A nanobody against a TonB family protein

The surface this nanobody covers has an acidic helix with a small hydrophobic patch beside it, a strand whose backbone is open to hydrogen bonding, and another helix carrying arginines and a tyrosine. It belongs to a TonB family protein from Alcaligenaceae, and the sequence shown may be just one domain. Every structure and binding outcome here is a computed prediction, with no experiment behind it.

Target sequence: MFVVRCLRWVGGLIAVLGFCGAAAAMQAEAKFSFDLARMSLHEALQKYSSLTGRSVIYDSGQMRGRYSSALQGQYTLDDALDLLIAGSGMEISYATARAVSLIMAPSAQSGRFAIAPSTASRPARQRYYGRLQAKLRRMLCADPALEAGAYRLVLQFRITPTPPSVDLLHVIASGRPELEPMILAALHGQPLEAPPPGFGQPVTLLIPARSGQQEGGCAP

Starting nanobody: EVQLVESGGGLVQPGGSLRLSCTASGMTSPLRGMGWYRQAPGNQRELAATIFSKGPTYYADSVKGRFTISRDKNTVYLQMNSLKPEDTAVYYCHLRLRDDDGYYANYWGQGTQVTVSS

Backbone model:
Amino acid sequence: MFVVRCLRWVGGLIAVLGFCGAAAAMQAEAKFSFDLARMSLHEALQKYSSLTGRSVIYDSGQMRGRYSSALQGQYTLDDALDLLIAGSGMEISYATARAVSLIMAPSAQSGRFAIAPSTASRPARQRYYGRLQAKLRRMLCADPALEAGAYRLVLQFRITPTPPSVDLLHVIASGRPELEPMILAALHGQPLEAPPPGFGQPVTLLIPARSGQQEGGCAP
Amino acid sequence: EVQLVESGGGLVQPGGSLRLSCTASGMTSPLRGMGWYRQAPGNQRELAATIFSKGPTYYADSVKGRFTISRDKNTVYLQMNSLKPEDTAVYYCHLRLRDDDGYYANYWGQGTQVTVSS
Repeated sequence: MFVVRCLRWVGGLIAVLGFCGAAAAMQAEAKFSFDLARMSLHEALQKYSSLTGRSVIYDSGQMRGRYSSALQGQYTLDDALDLLIAGSGMEISYATARAVSLIMAPSAQSGRFAIAPSTASRPARQRYYGRLQAKLRRMLCADPALEAGAYRLVLQFRITPTPPSVDLLHVIASGRPELEPMILAALHGQPLEAPPPGFGQPVTLLIPARSGQQEGGCAP
Repeated sequence: EVQLVESGGGLVQPGGSLRLSCTASGMTSPLRGMGWYRQAPGNQRELAATIFSKGPTYYADSVKGRFTISRDKNTVYLQMNSLKPEDTAVYYCHLRLRDDDGYYANYWGQGTQVTVSS
């Protein structure tokens, strides 16, 4: 006899405790304690990352002369980071539970810059992101000099409309800035599949580093 | 289409008060935060105050203790007390959205003029 279901209480013992798949979402709501003074933004982000385990990815050249807000209290990952970087001139462009990328806030003199959310359906967006990530990973893995998978990689770019290709590419290779021009040369102008209608841009892709015990990110 | 409608600007003497309001509509993603940027002539746009969707607030040092931000659903308010000539600027309503995939978007209103004349 085989019964696998999550069961808390049912009159009489009818079922065995089964798998309950709701627990993973609760970590996004967890609060962390912070006691950080105002400091250089680079230092503040390193302390945030160390405290939370969340990776923060940014162009190190954009950190000069930027300072954090002081942060005391209990906050979620997202609230803490938003408060910490508020007023620094940086803002979040993309975030997951494990990682976040920062960009410079648009200049008021630029006027109308916005990152528009996608109007494409969630399944269409996720299917396209999957194909896009697979294609870009294959292209990076085709050149062993890029050492794909050995570092965290953030790619931010636009997709041209006709024909679809990589445009306005910004590359952040964490701890390997000498590889960024090579990655740019490998990916800029590369043809892409057309995105679904209403697909949000610019596109941000995070390619995490493989663990230290695993051979490079290009292995099956 | 996302739209932001600001109101409440105007001319006031130093030490006076104004209350700005902004209503957001047409959002296709959950609200992450609402707030106010300001821009004085010849300067870059700066963040003055923001309130995040779960309630935390931020204030720039230049306005802390004088300005109070609050939000009711899709409307954000900025109570500006003890106004100074250096508060003279165009005030832009700011909206942050975050979709289920983790992408952020930012929108600004057309702005409302605040003038503090000595």

Residues are numbered sequentially along each chain, without an antibody numbering scheme. The nanobody's CDR1 and CDR2 loops face the acidic helix, while CDR3 reaches along the strand to the arginines. Each variant makes one replacement in the current lead, the best design so far, and is compared with it.

Should D101P be adopted in CDR3, the target is predicted to be held far more weakly. The original aspartate forms salt bridges with the target's R122 and R125, while the proline variant has no reliable docking arrangement. Proline removes the charge, cannot hydrogen bond through its side chain and restricts the backbone, any of which could upset this loop. The starting design remains the current lead.

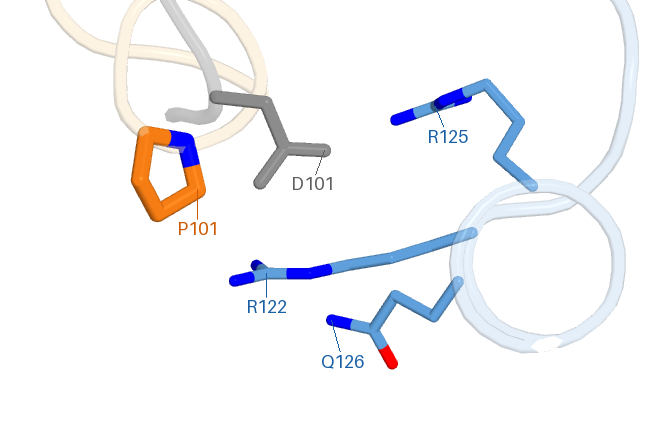
D101P near the target's R122, R125 and Q126, with the old side chain gray, the new one orange and target residues blue. The close-ups each come from a single predicted structure, whose polar contacts are dashed; the text follows the consensus of the predictions, so the two can differ.

Given R96Q, also in CDR3, the model expects essentially unaltered binding. The arginine pairs with the target's D82, which glutamine only grazes. This salt bridge seems dispensable, perhaps because the nanobody's R32 also engages D82. With nothing gained, R96 stays.

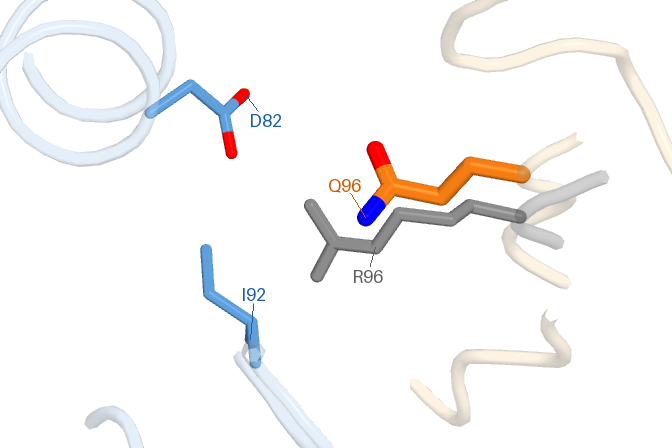
R96Q beside the target's D82 and I92.

On this prediction, Y58L in CDR2 would make binding much weaker. The tyrosine rests against the target's L83 and A86, and with leucine the model cannot place the nanobody with confidence. Leucine is hydrophobic too, but a shorter, branched side chain may be a poor substitute for a flat ring on this patch. Y58 is kept.

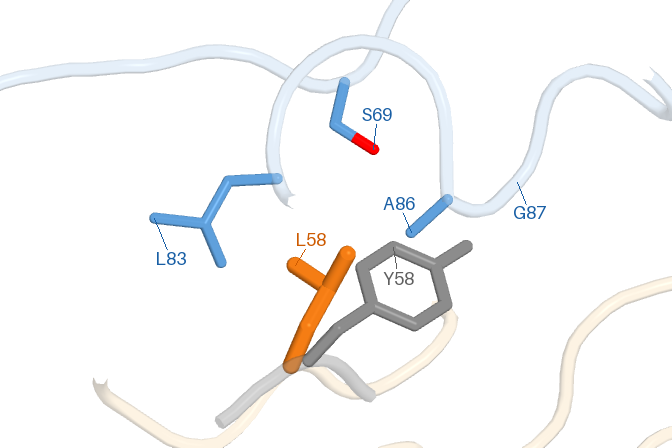
Y58L with the target's S69, L83, A86 and G87.

With D101S in place in CDR3, predicted binding stays about level. Serine trades the salt bridges to the target's R122 and R125 for a hydrogen bond to R125, and the neighboring D100 loses its own bridge to R122. A negative charge therefore looks optional here, which suggests that proline's trouble lies in its rigidity or its lack of a polar group. The current lead keeps D101.

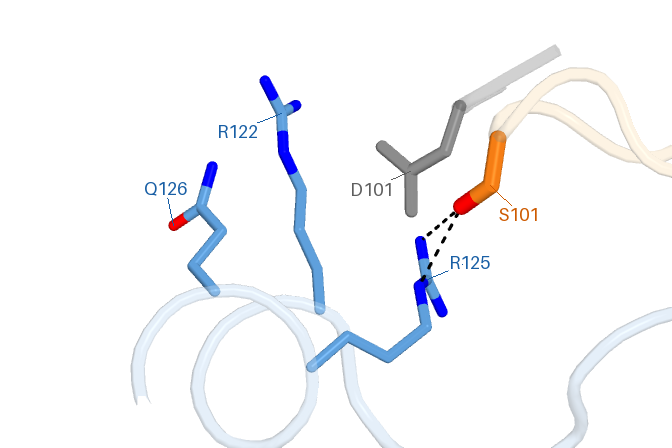
D101S facing the target's R122, R125 and Q126.

Should F52Y be made in CDR2, the target is expected to be gripped more tightly. Phenylalanine lies against D82 and L83 of the acidic helix. Tyrosine preserves that packing and adds a hydrogen bond to the backbone of D82. A ring with a polar tip plausibly suits a spot where hydrophobic and polar surfaces meet, and this variant becomes the current lead.

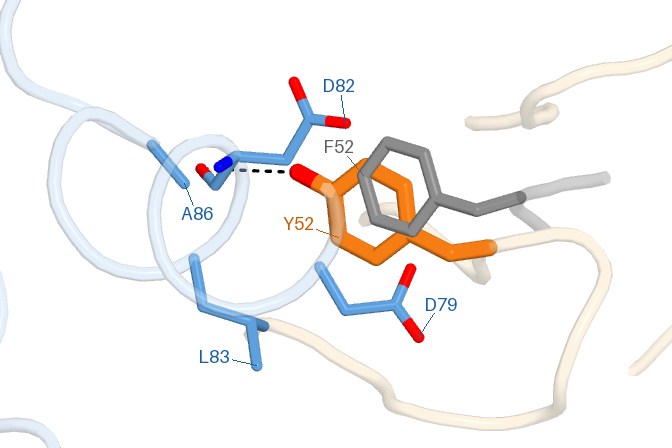
F52Y against the target's D79, D82, L83 and A86.

Given K54S, a little further along CDR2, the model expects improved binding. The lysine pairs with the target's E29 in the starting design, but in the current lead it merely brushes D79. Serine makes a hydrogen bond to D79. A short side chain that meets its partner seems worth more than a long, flexible one with only a complementary charge. S54 is carried forward alongside Y52.

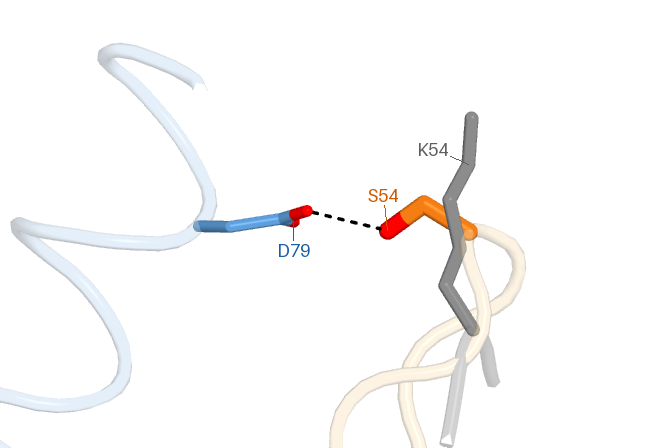
K54S next to the target's D79.

On this prediction, Y104L in CDR3 would make binding weaker. The tyrosine lies over I92 and S93 of the target's strand and forms a backbone-to-backbone hydrogen bond with S93. Leucine keeps that bond, but its packing moves to S93 and Y94, its backbone bonds to the target's Q126, and the whole nanobody shifts. The ring may be what seats the loop over I92, and Y104 is retained.

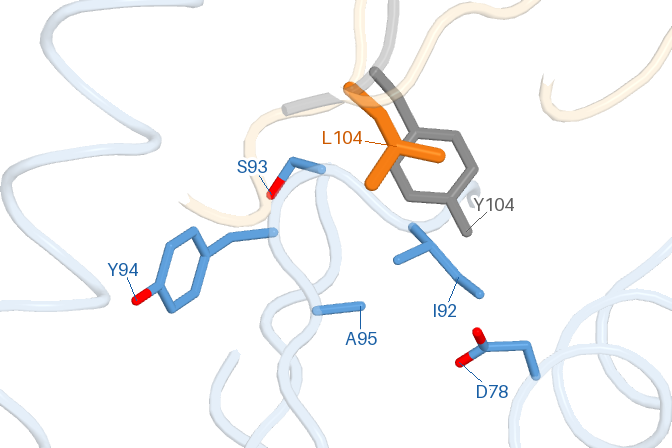
Y104L with the target's D78, I92, S93, Y94 and A95.

With N106P in place near the end of CDR3, predicted binding rises. Asparagine's hydrogen bond to the target's E91 gives way to proline packing against the target's I115. The nanobody's D100 also regains its salt bridge to R122, which had lapsed in the current lead. Proline offers a nonpolar surface to the isoleucine and may steady the loop in a useful shape. This variant, with Y52, S54 and P106, becomes the current lead.

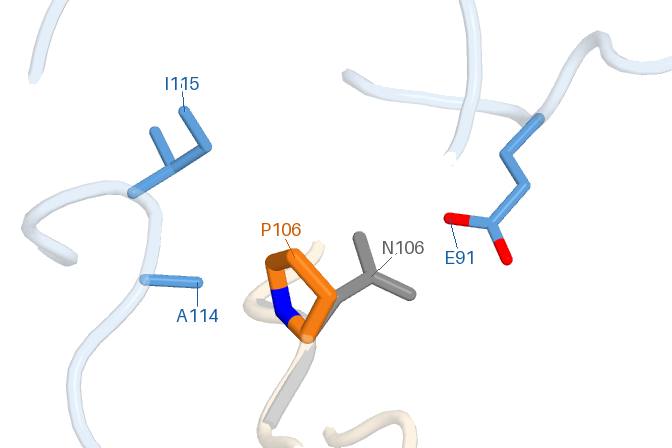
N106P near the target's E91, A114 and I115, with the old binder overlaid on the new pose.

Should Y104F be adopted in CDR3, the modelled hold on the target is about equally tight. Phenylalanine keeps the backbone bond to S93 and the packing on I92 and S93, and extends to the target's Y94 and A95. Elsewhere, the nanobody's R96 gains a salt bridge to E91. The ring appears to matter more than its hydroxyl, but the added contacts bring no clear benefit, so Y104 stays.

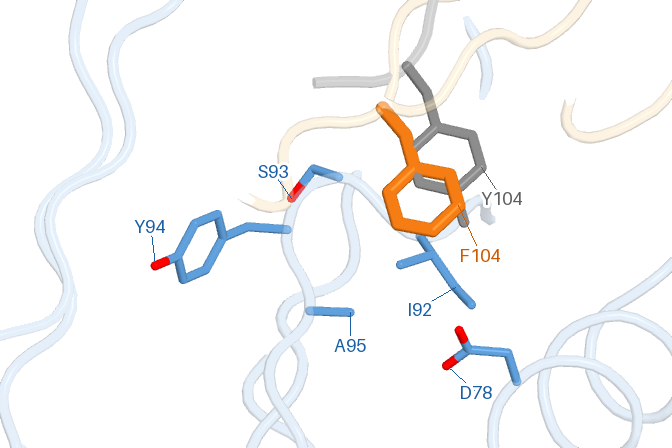
Y104F along the target's I92, S93, Y94 and A95, with D78 also drawn.

Given Y104R at the same position, the model expects greatly diminished binding. Where tyrosine sits on the target's I92 and S93, arginine yields no dependable complex to inspect. Taken with the leucine and phenylalanine variants, this suggests that the site prefers an aromatic ring and copes badly with a flexible, charged chain. The current lead is unchanged.

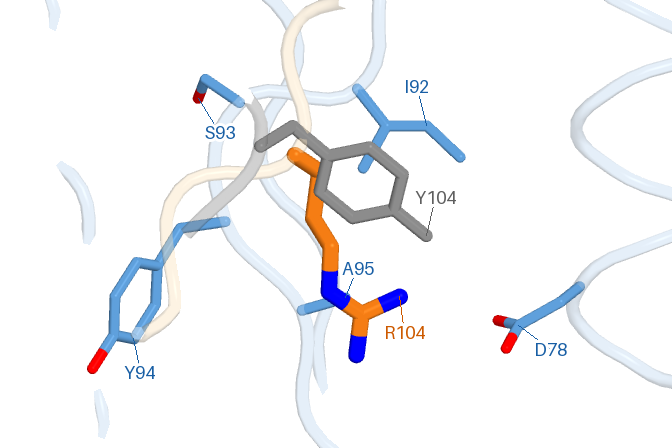
Y104R near the target's D78, I92, S93, Y94 and A95.

On this prediction, P56A in CDR2 would make binding little different. Proline packs against the target's D79 and L83, while the smaller alanine hardly reaches them, and the nanobody's Y58 loses contact with G87. These contacts seem to contribute little, though there is no gain from removing them and P56 remains.

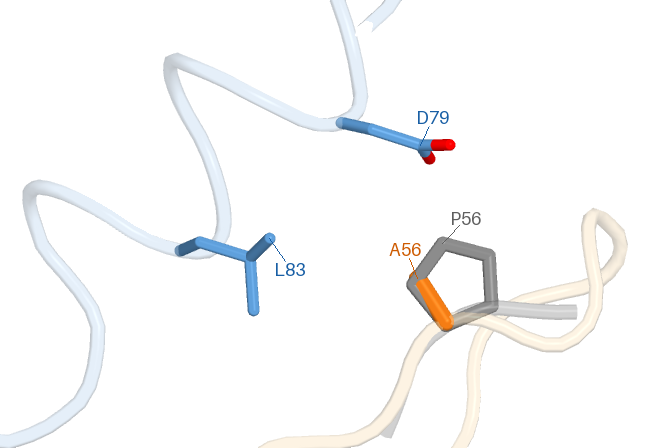
P56A beside the target's D79 and L83.

With R98Y in place in CDR3, predicted binding falls sharply. Arginine links two parts of the target, with a salt bridge to D78 on the helix and a hydrogen bond to the backbone of A95 on the strand. Tyrosine makes neither and only skims A95. Arginine's reach and its positive, hydrogen-donating tip probably make that link possible, and R98 is kept.

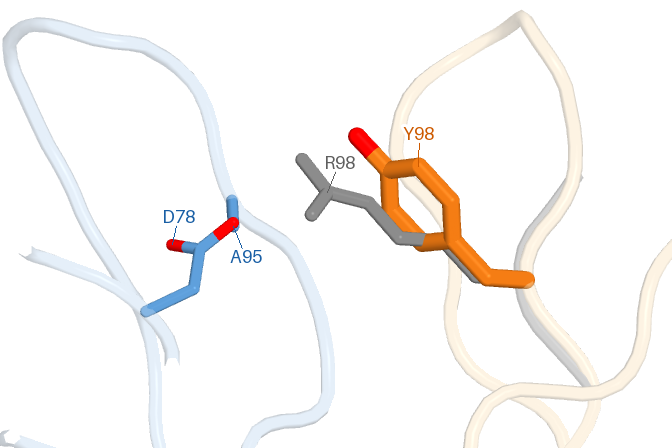
R98Y with the target's D78 and A95.

Should Y58F be made in CDR2, the target is predicted to be held about as tightly as before. Both rings pack against the target's A86 and G87. Over in CDR3, R96 gains a bridge to E91, while Y103 loses its hydrogen bond to the target's Y129 and A105 loses contact with P117. Set beside the leucine variant, this points to the ring as the useful feature and the hydroxyl as optional. The current lead keeps Y58.

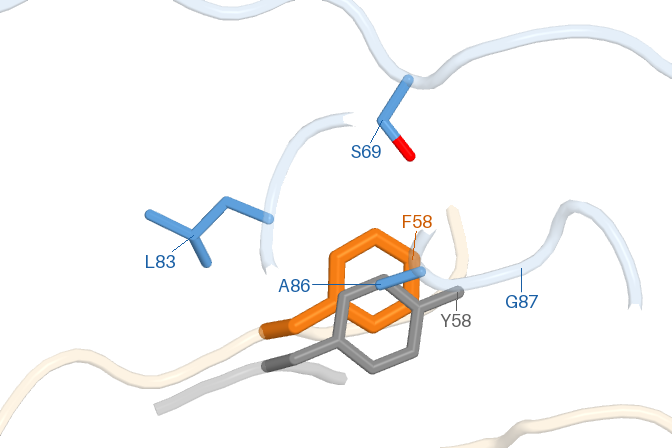
Y58F by the target's S69, L83, A86 and G87.

Given Y52N in CDR2, the model expects diminished binding. In the current lead, the tyrosine packs on the target's D82 and L83, with its earlier hydrogen bond no longer evident. Asparagine swaps that packing for hydrogen bonds to D79 and D82, and the nanobody's P56 picks up the target's Y75. Polar contacts apparently cannot make up for a ring covering L83, so Y52 stays.

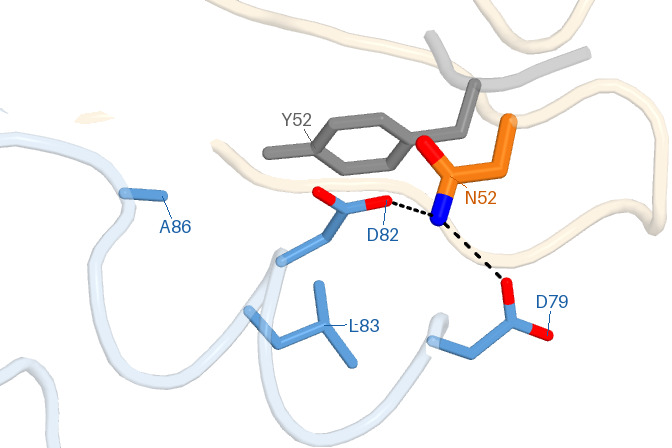
Y52N with the target's D79, D82, L83 and A86.

On this prediction, G102F in CDR3 would make binding weaker. Glycine's backbone hydrogen bonds to that of the target's A95, and phenylalanine keeps this bond while adding packing on Y94 and T96. Nearby, the nanobody's Y104 gains a hydrogen bond to D78 but stops packing on S93. The contacts alone do not clearly explain the drop, though the loop may need glycine's small size or flexibility. G102 is retained.

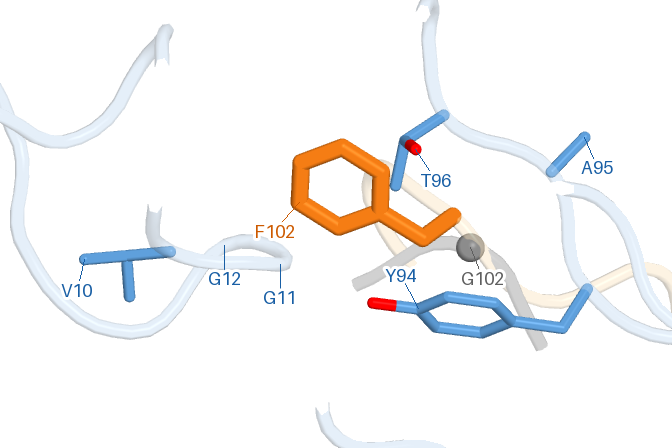
G102F near the target's Y94, A95 and T96, with V10, G11 and G12 also drawn.

With R32Q in place in CDR1, predicted binding falls steeply. Arginine forms salt bridges with the target's D79 and D82 and a hydrogen bond to the backbone of D78. Glutamine still hydrogen bonds to D79 and D82, and the nanobody's P56 gains contact with Y75, but the charge pairing and the bond to D78 are gone. This cluster of aspartates seems to need a positive partner, and R32 stays.

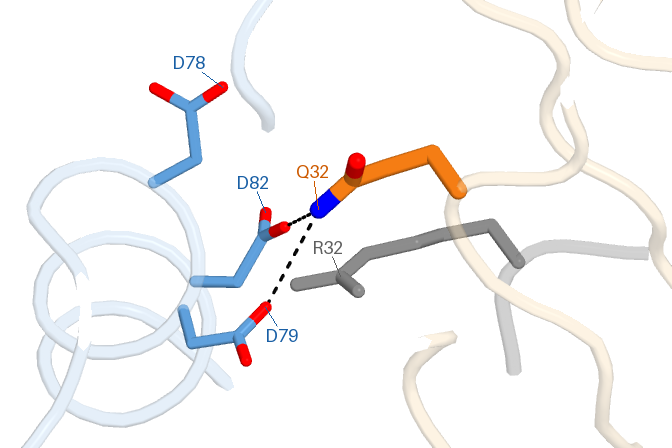
R32Q facing the target's D78, D79 and D82.

The best design overall carries F52Y, K54S and N106P. It is predicted to bind far better than the starting nanobody, with a confidently modelled interface.

Final nanobody: EVQLVESGGGLVQPGGSLRLSCTASGMTSPLRGMGWYRQAPGNQRELAATIYSSGPTYYADSVKGRFTISRDKNTVYLQMNSLKPEDTAVYYCHLRLRDDDGYYAPYWGQGTQVTVSS

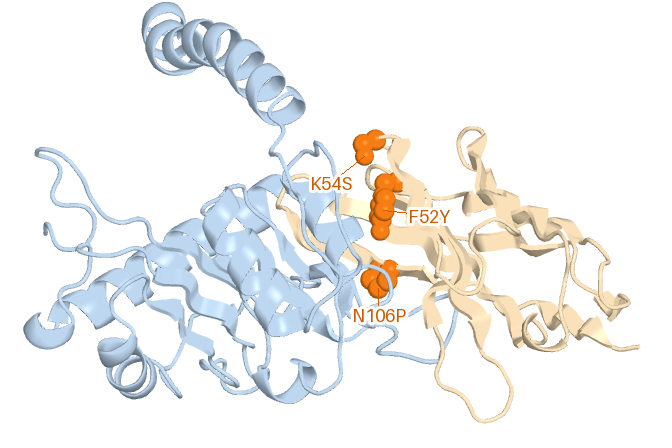
The final complex, with the target pale blue, the nanobody pale orange and the side chains that differ from the start as orange spheres.

For this target, the predictions favor arginines at nanobody positions 32 and 98, facing the helix that carries D78, D79 and D82. They favor aromatic rings at 52, 58 and 104: tyrosine over the target's D82 and L83, and either tyrosine or phenylalanine over A86 and G87 and over I92 and S93. A small hydrogen-bonding serine suits position 54 beside the target's D79, proline suits 106 against I115, and glycine suits 102, where CDR3 pairs with the strand's backbone. There is more latitude at nanobody positions 56, 96 and 101, which accept alanine, glutamine and serine respectively.

The changes to avoid, on these predictions, are neutral residues at 32 or 98, non-aromatic side chains at 52, 58 or 104, a bulky residue at 102 and proline at 101.